Binding the beta-ketoacyl synthase-like N-terminal domain-containing protein from bacteria poses a mixed chemical problem. The site combines greasy helical faces, charged side chains and exposed backbone, so a binder must cover hydrophobic surface without stranding polar groups. Here a 73-residue minibinder was changed one substitution at a time, and each mutant was compared with the template, the best design up to that point. All structures and binding effects were computed rather than measured, and may be mistaken.

Target sequence: MYNFSMKFYIKDFCYIKSAEEIDVSSIPPLVRRKLSPIDKAALSTMIKVFDNNVEEIVFSSQYGEHTRLDTLIAQYKEAGEVSPAQFSGSVHNYPAGFFTLINKLNIPYYALSAGENSFYAGLVKSVISGKETMFTYADTYNEIKAVSVLISPSGGNPVTLKEVDYENFIEILMQL

Starting binder: MEILSKQTQIPPSDPDRIRIVSAAVRMGDDLYEVNLLYDNGEVVQVVVLNLETNRFVDLTPEEAREIADEVLR

The predicted pose of the binder on its target:
Amino acid sequence: MYNFSMKFYIKDFCYIKSAEEIDVSSIPPLVRRKLSPIDKAALSTMIKVFDNNVEEIVFSSQYGEHTRLDTLIAQYKEAGEVSPAQFSGSVHNYPAGFFTLINKLNIPYYALSAGENSFYAGLVKSVISGKETMFTYADTYNEIKAVSVLISPSGGNPVTLKEVDYENFIEILMQL
Amino acid sequence: MEILSKQTQIPPSDPDRIRIVSAAVRMGDDLYEVNLLYDNGEVVQVVVLNLETNRFVDLTPEEAREIADEVLR
């Protein structure tokens, strides 16, 4: 196992542990009703921490819109192709894209998945960038997990971390 | 072509065979959504939506291959 250590700063953070903590009331009603559970969880944390110093957004998720994906695959296996209409919208339904669209932001955003390592891969991507990054991780497969963190190369609470999973990272945030 | 976002998703129902790669890209003045369906390491379907017009782009096989190669690079 590669022994890699990261030094960075955390300016602000928000995480949720239950559906009761989700608050997307600031999102217009017509848009809000079309949001999936993972969208709502992620966006609620992003809304709480975002500020105008953010230079990029990184979103990561292991399962993403998993129910929708399984539906697409079932269609492919049955028909040999997926309808363009059902295939489209995958990028727009991800929280980073939604957030930049509804807030009219002109900053880059990235979404990634790396299986079991999705949380850590997103964290590494965010730290290595050297920019003021809002890093958001979310999954709603089996349980609700969502966190947004303002990661900075130069201001906030100093943190030194090696490989870390979501649960241990949340424990670290609780001690800041 | 400028890639603004990209993700690879592994569907829980067939995690060993199927991959979906999705990207938001800018080409010229317009923003596009590109979706690639993989089956056993082969791109078997490419769907491109122009997000400014909300219309799907008709692709020749060569155009589809070029777009897929750029997204996968």

## Mutant 1: Q7T

The Q7T variant should bind the target about as well as the template. In the binder's first strand, Q7 had packed and hydrogen-bonded against target Y94. The shorter threonine instead lay against target H92 and A111 and bonded to the A111 backbone, apparently an even exchange. It was not kept.

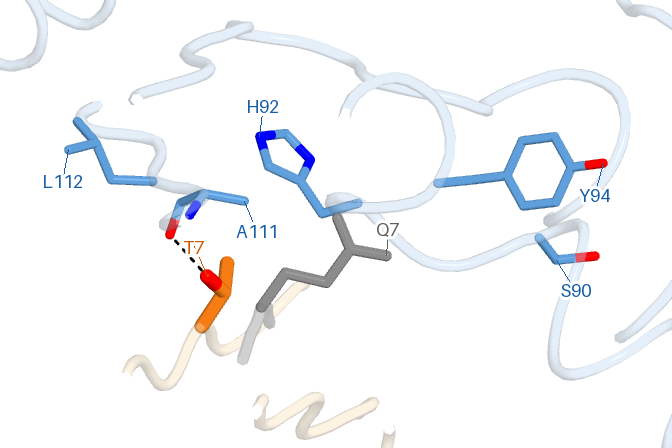
Q7T near target H92, Y94 and A111, with the old side chain gray, the new one orange and target residues blue. Dashes in these pictures mark polar contacts in a single prediction; the text goes by what most predictions agree on, which may be fewer bonds.

## Mutant 2: D14Q

For D14Q, the predicted affinity held steady. This binder loop position lost its salt bridge to target K77, and the neutral glutamine rested on target I73. Binder N35 also gained a hydrogen bond to target S90, which may have compensated. The template stayed unchanged.

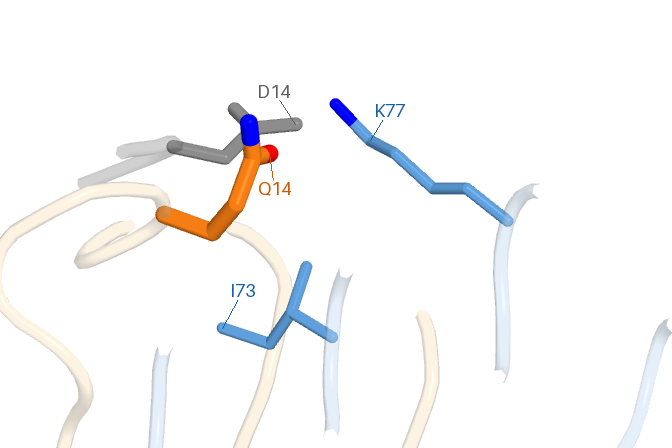
D14Q with target I73 and K77.

## Mutant 3: K6M

Relative to the template, K6M made the modelled interaction neither stronger nor weaker. In the first strand, lysine had only grazed target A111 and L112, and methionine similarly brushed Y109 through A111. With so little contact, removing the charge probably mattered little, and lysine stayed.

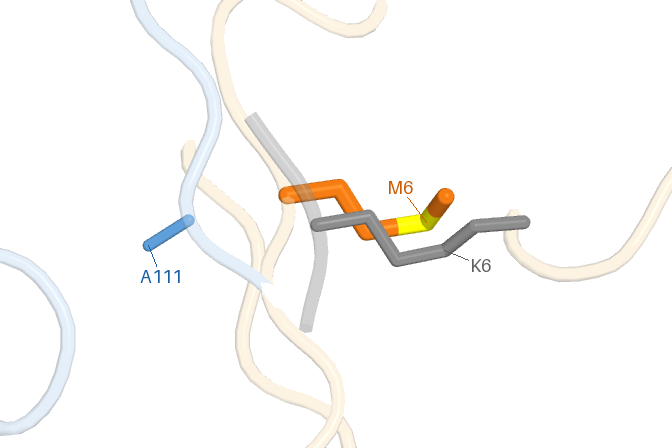
K6M beside target A111.

## Mutant 4: K6F

The K6F variant should bind about as tightly as the template. Position 6 now formed a backbone-to-backbone hydrogen bond with target A111, but the ring found no packing partner. This mutant was also set aside.

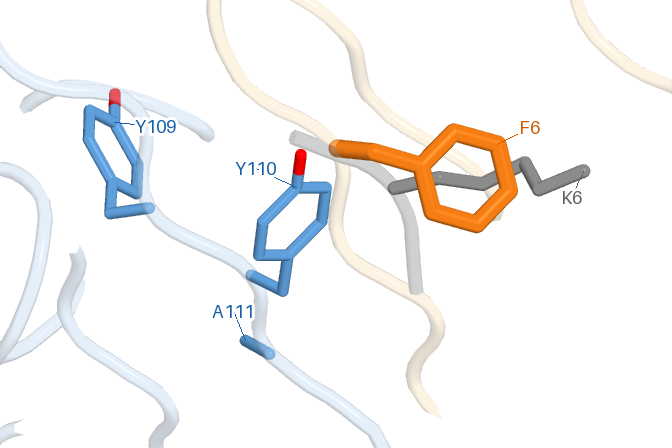
K6F with target Y109, Y110 and A111.

## Mutant 5: Q9Y

For Q9Y, the predicted affinity improved. Farther along the first strand, glutamine had touched target L69 and bonded to Y94. Tyrosine spread across target Y63, H66, L69, D70 and I73 and hydrogen-bonded to D70. A broad ring with a polar tip plausibly suited this mixed patch, even though binder S13 lost its own bond to D70. This mutant became the template.

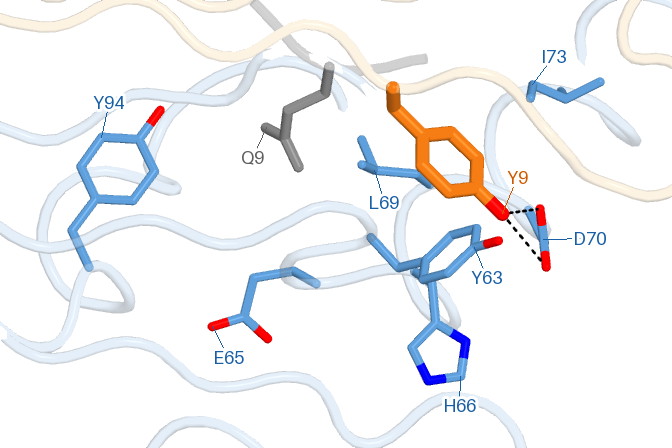
Q9Y among target Y63, H66, L69, D70, I73 and Y94.

## Mutant 6: E33Q

Relative to the template, E33Q weakened the predicted interaction. The glutamate, in the binder's third strand, had hydrogen-bonded to the backbone of target G89, S90 and V91. Glutamine engaged only S88, the binder shifted, and its first strand lost contacts with target A111 and Y94. In this pose, a carboxylate was probably the better acceptor for the loop's backbone NH groups. The substitution was dropped.

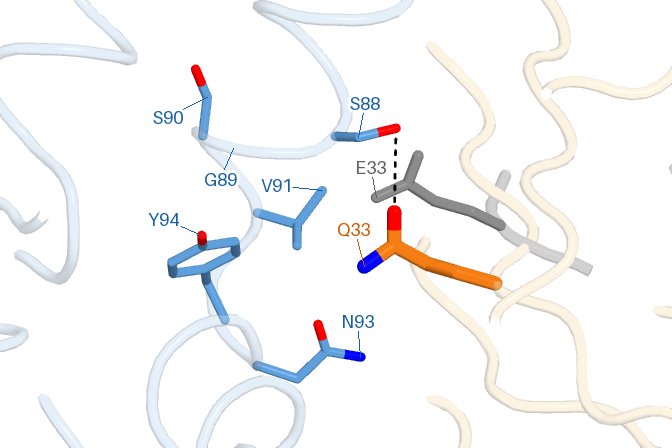
E33Q beside target S88, G89, S90 and V91.

## Mutant 7: L37H

The L37H variant should bind far less tightly than the template. Leucine in the third strand had nestled against target Y76 and F87. With histidine, no reliable binding pose emerged, so new contacts could not be read. A polar ring likely fitted this hydrophobic spot poorly, and leucine stayed.

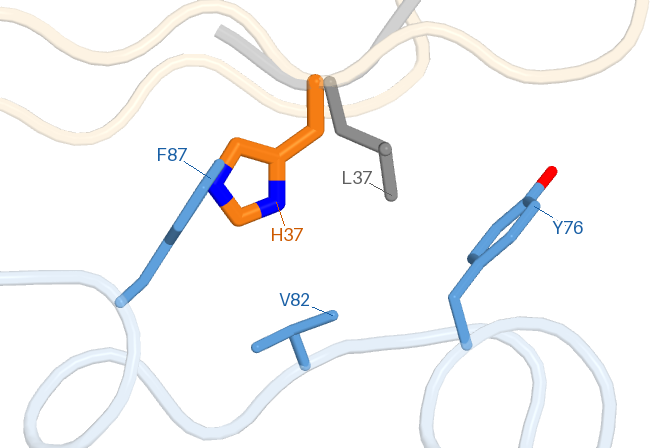
L37H laid onto the earlier pose, with target Y76, V82 and F87.

## Mutant 8: Q7T with Y9 present

For Q7T on this template, the predicted affinity rose. Here Q7 had packed against target Y94, L112 and S113 without a hydrogen bond. Threonine bonded to Y94 and packed on Y94, A111 and L112. Y9 had apparently altered the setting of position 7, so a once neutral substitution now helped. It was carried forward.

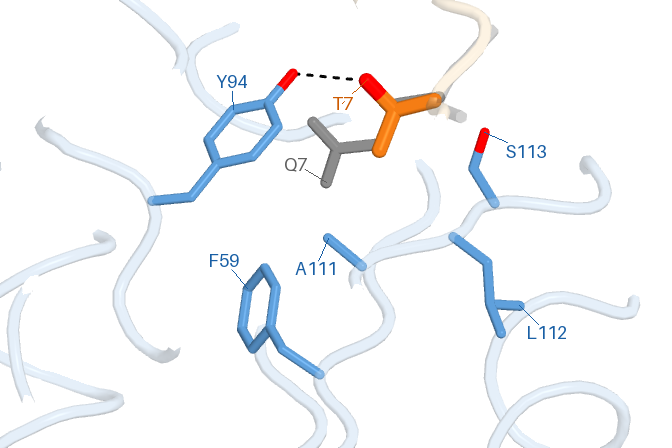
Q7T with target Y94, A111, L112 and S113.

## Mutant 9: A24Q

Relative to the template, A24Q strengthened the modelled interaction. Alanine in the second strand had touched target V91. Glutamine packed on target Y109 and hydrogen-bonded to the backbone of I107 and Y109, a natural role for a long amide.

The binder also shifted. Its S5, T7 and Y9 gained bonds to the target backbone at Y109, A111 and Q62, respectively, while the K6 backbone bond to target A111 and the T7 bond to target Y94 disappeared. The benefit may have come from this whole rearrangement, and the mutant became the template.

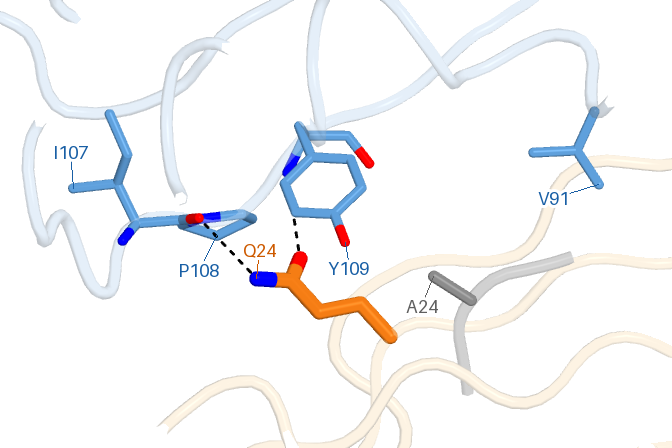
A24Q with target V91, I107, P108 and Y109.

## Mutant 10: L51D

The L51D variant should bind less tightly than the template. This loop leucine had lain just within reach of target L101 and Y109. Aspartate made no lasting contact, and binder N54 lost its packing on L101. A charge may have been unwelcome near that hydrophobic surface, so leucine was retained.

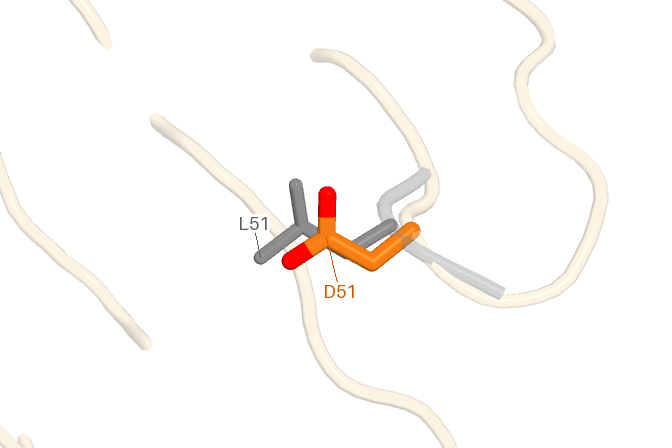
L51D, with the old binder laid onto the new pose and no target residue close enough to draw.

## Mutant 11: E33Q with T7 and Q24 present

For E33Q on this template, the predicted affinity increased. In the shifted pose, E33 no longer held the target loop's backbone and bonded only to target Y109. Glutamine kept that bond and added one to target N93. An amide, which both donates and accepts hydrogen bonds, presumably suited these new neighbors better. This time the substitution was kept.

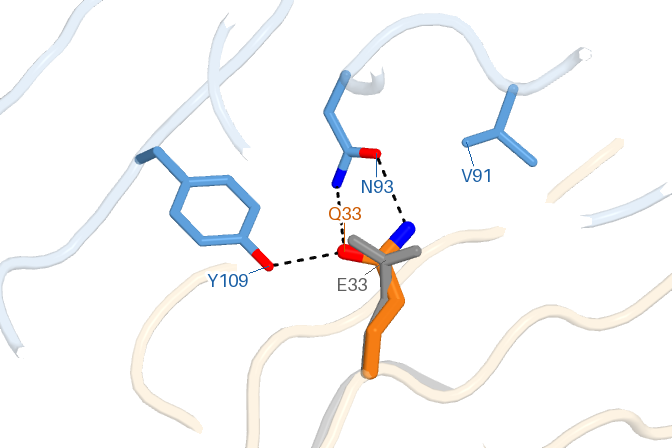
E33Q with target V91, N93 and Y109.

## Mutant 12: S22G

Relative to the template, S22G made the predicted interaction much weaker. Serine in the second strand had only skimmed target V91 and N93, and glycine made no persistent contact. The binder moved, and its S5, T7 and Y9 lost their bonds to the target backbone at Y109, A111 and Q62. The slight direct contact hardly explained this, but flexible glycine may have loosened the sheet. Serine stayed.

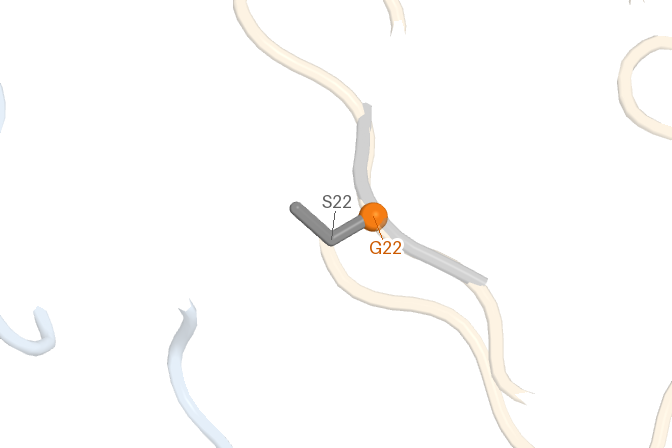
S22G, with the old binder laid onto the new pose and no target residue near enough to show.

## Mutant 13: L4Y

The L4Y variant should bind much less tightly than the template. Leucine in the first strand had brushed target N106, P108 and Y110. Tyrosine packed on Y110, but binder S5 traded target Y109 for A111, and binder T7 lost its bond to the A111 backbone. The larger ring seemed to gain its contact at the cost of strand alignment, and it was not adopted.

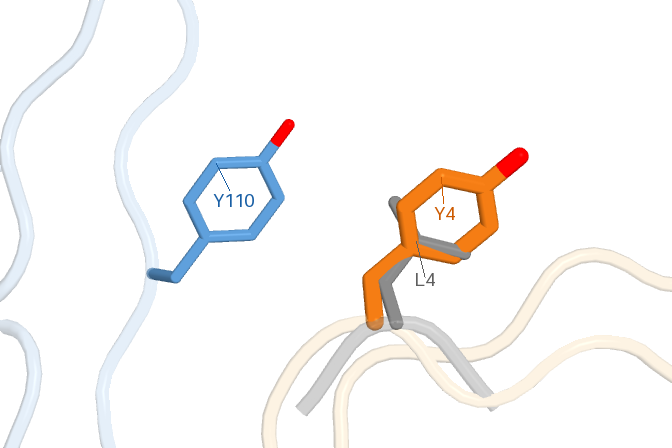
L4Y beside target Y110, with the old binder laid onto the new pose.

## Mutant 14: F56K

For F56K, the predicted affinity fell sharply. Phenylalanine in the fifth strand had covered target P84, A85 and S88, whereas lysine reached only P84. The pose shifted, breaking the same first-strand bonds as S22G. A flexible, charged chain was probably a poor replacement for a flat ring on this helix, and F56 remained.

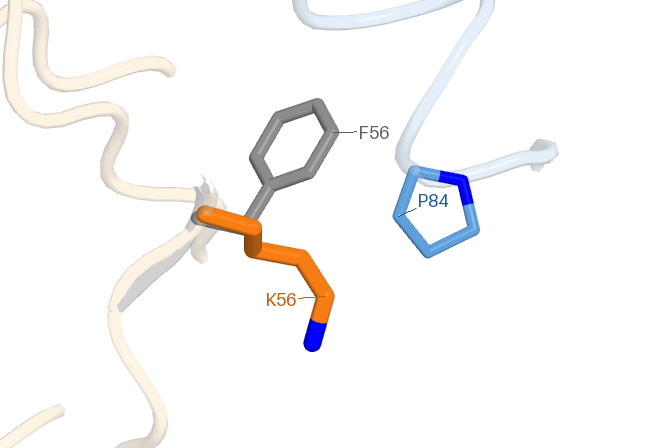
F56K beside target P84, with the old binder laid onto the new pose.

## Mutant 15: S13P

Relative to the template, S13P greatly weakened the modelled interaction. This loop serine had regained its hydrogen bond to target D70, which proline, lacking a donor, could only graze. Binder Y9 also lost its bond to the target Q62 backbone, and binder P12 left target Y63, suggesting that proline reshaped the loop. It was discarded.

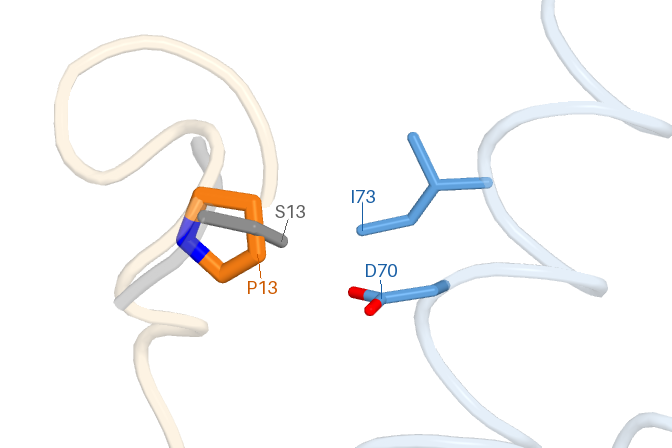
S13P with target D70 and I73.

## The resulting design

The best design was mutant 11, carrying Q7T, Q9Y, A24Q and E33Q. It had a confidently modelled interface and was predicted to bind far better than the starting binder.

Final binder: MEILSKTTYIPPSDPDRIRIVSAQVRMGDDLYQVNLLYDNGEVVQVVVLNLETNRFVDLTPEEAREIADEVLR

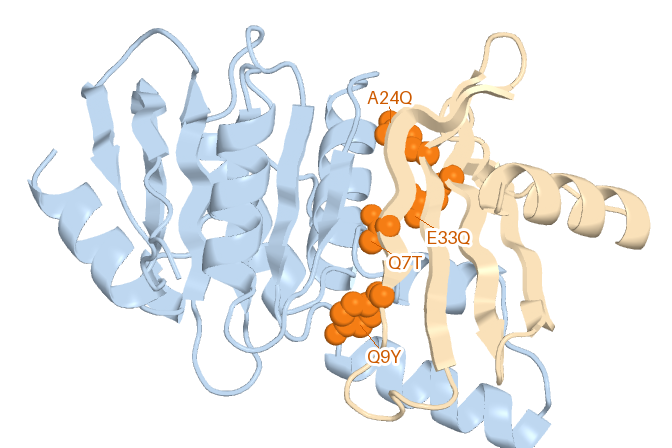
The final complex, with the target pale blue, the binder pale orange and the substituted side chains as orange spheres.

## What the predictions favored

The predictions favored hydrophobic side chains over the target's helices: leucine at binder position 37 against target Y76 and F87, and phenylalanine at 56 over target P84, A85 and S88. Tyrosine suited position 9, where it finally packed on target L69, H92 and S113 and bonded to the Q62 and Y63 backbone.

Around the target's Y109 to A111 strand, they favored neutral hydrogen-bonding side chains: threonine at binder position 7 and glutamine at 24 and 33. These preferences depended on context, since T7 helped only after Y9 was present, and Q33 only in the later pose. Serine at 13 provided a donor for target D70, while positions 6 and 14 tolerated the substitutions tried.

The changes to avoid were polar or charged replacements at binder positions 37, 51 and 56, glycine at 22, proline at 13 and tyrosine at 4. Even residues with little direct contact appeared to matter when they kept the binder's first strand aligned with the target.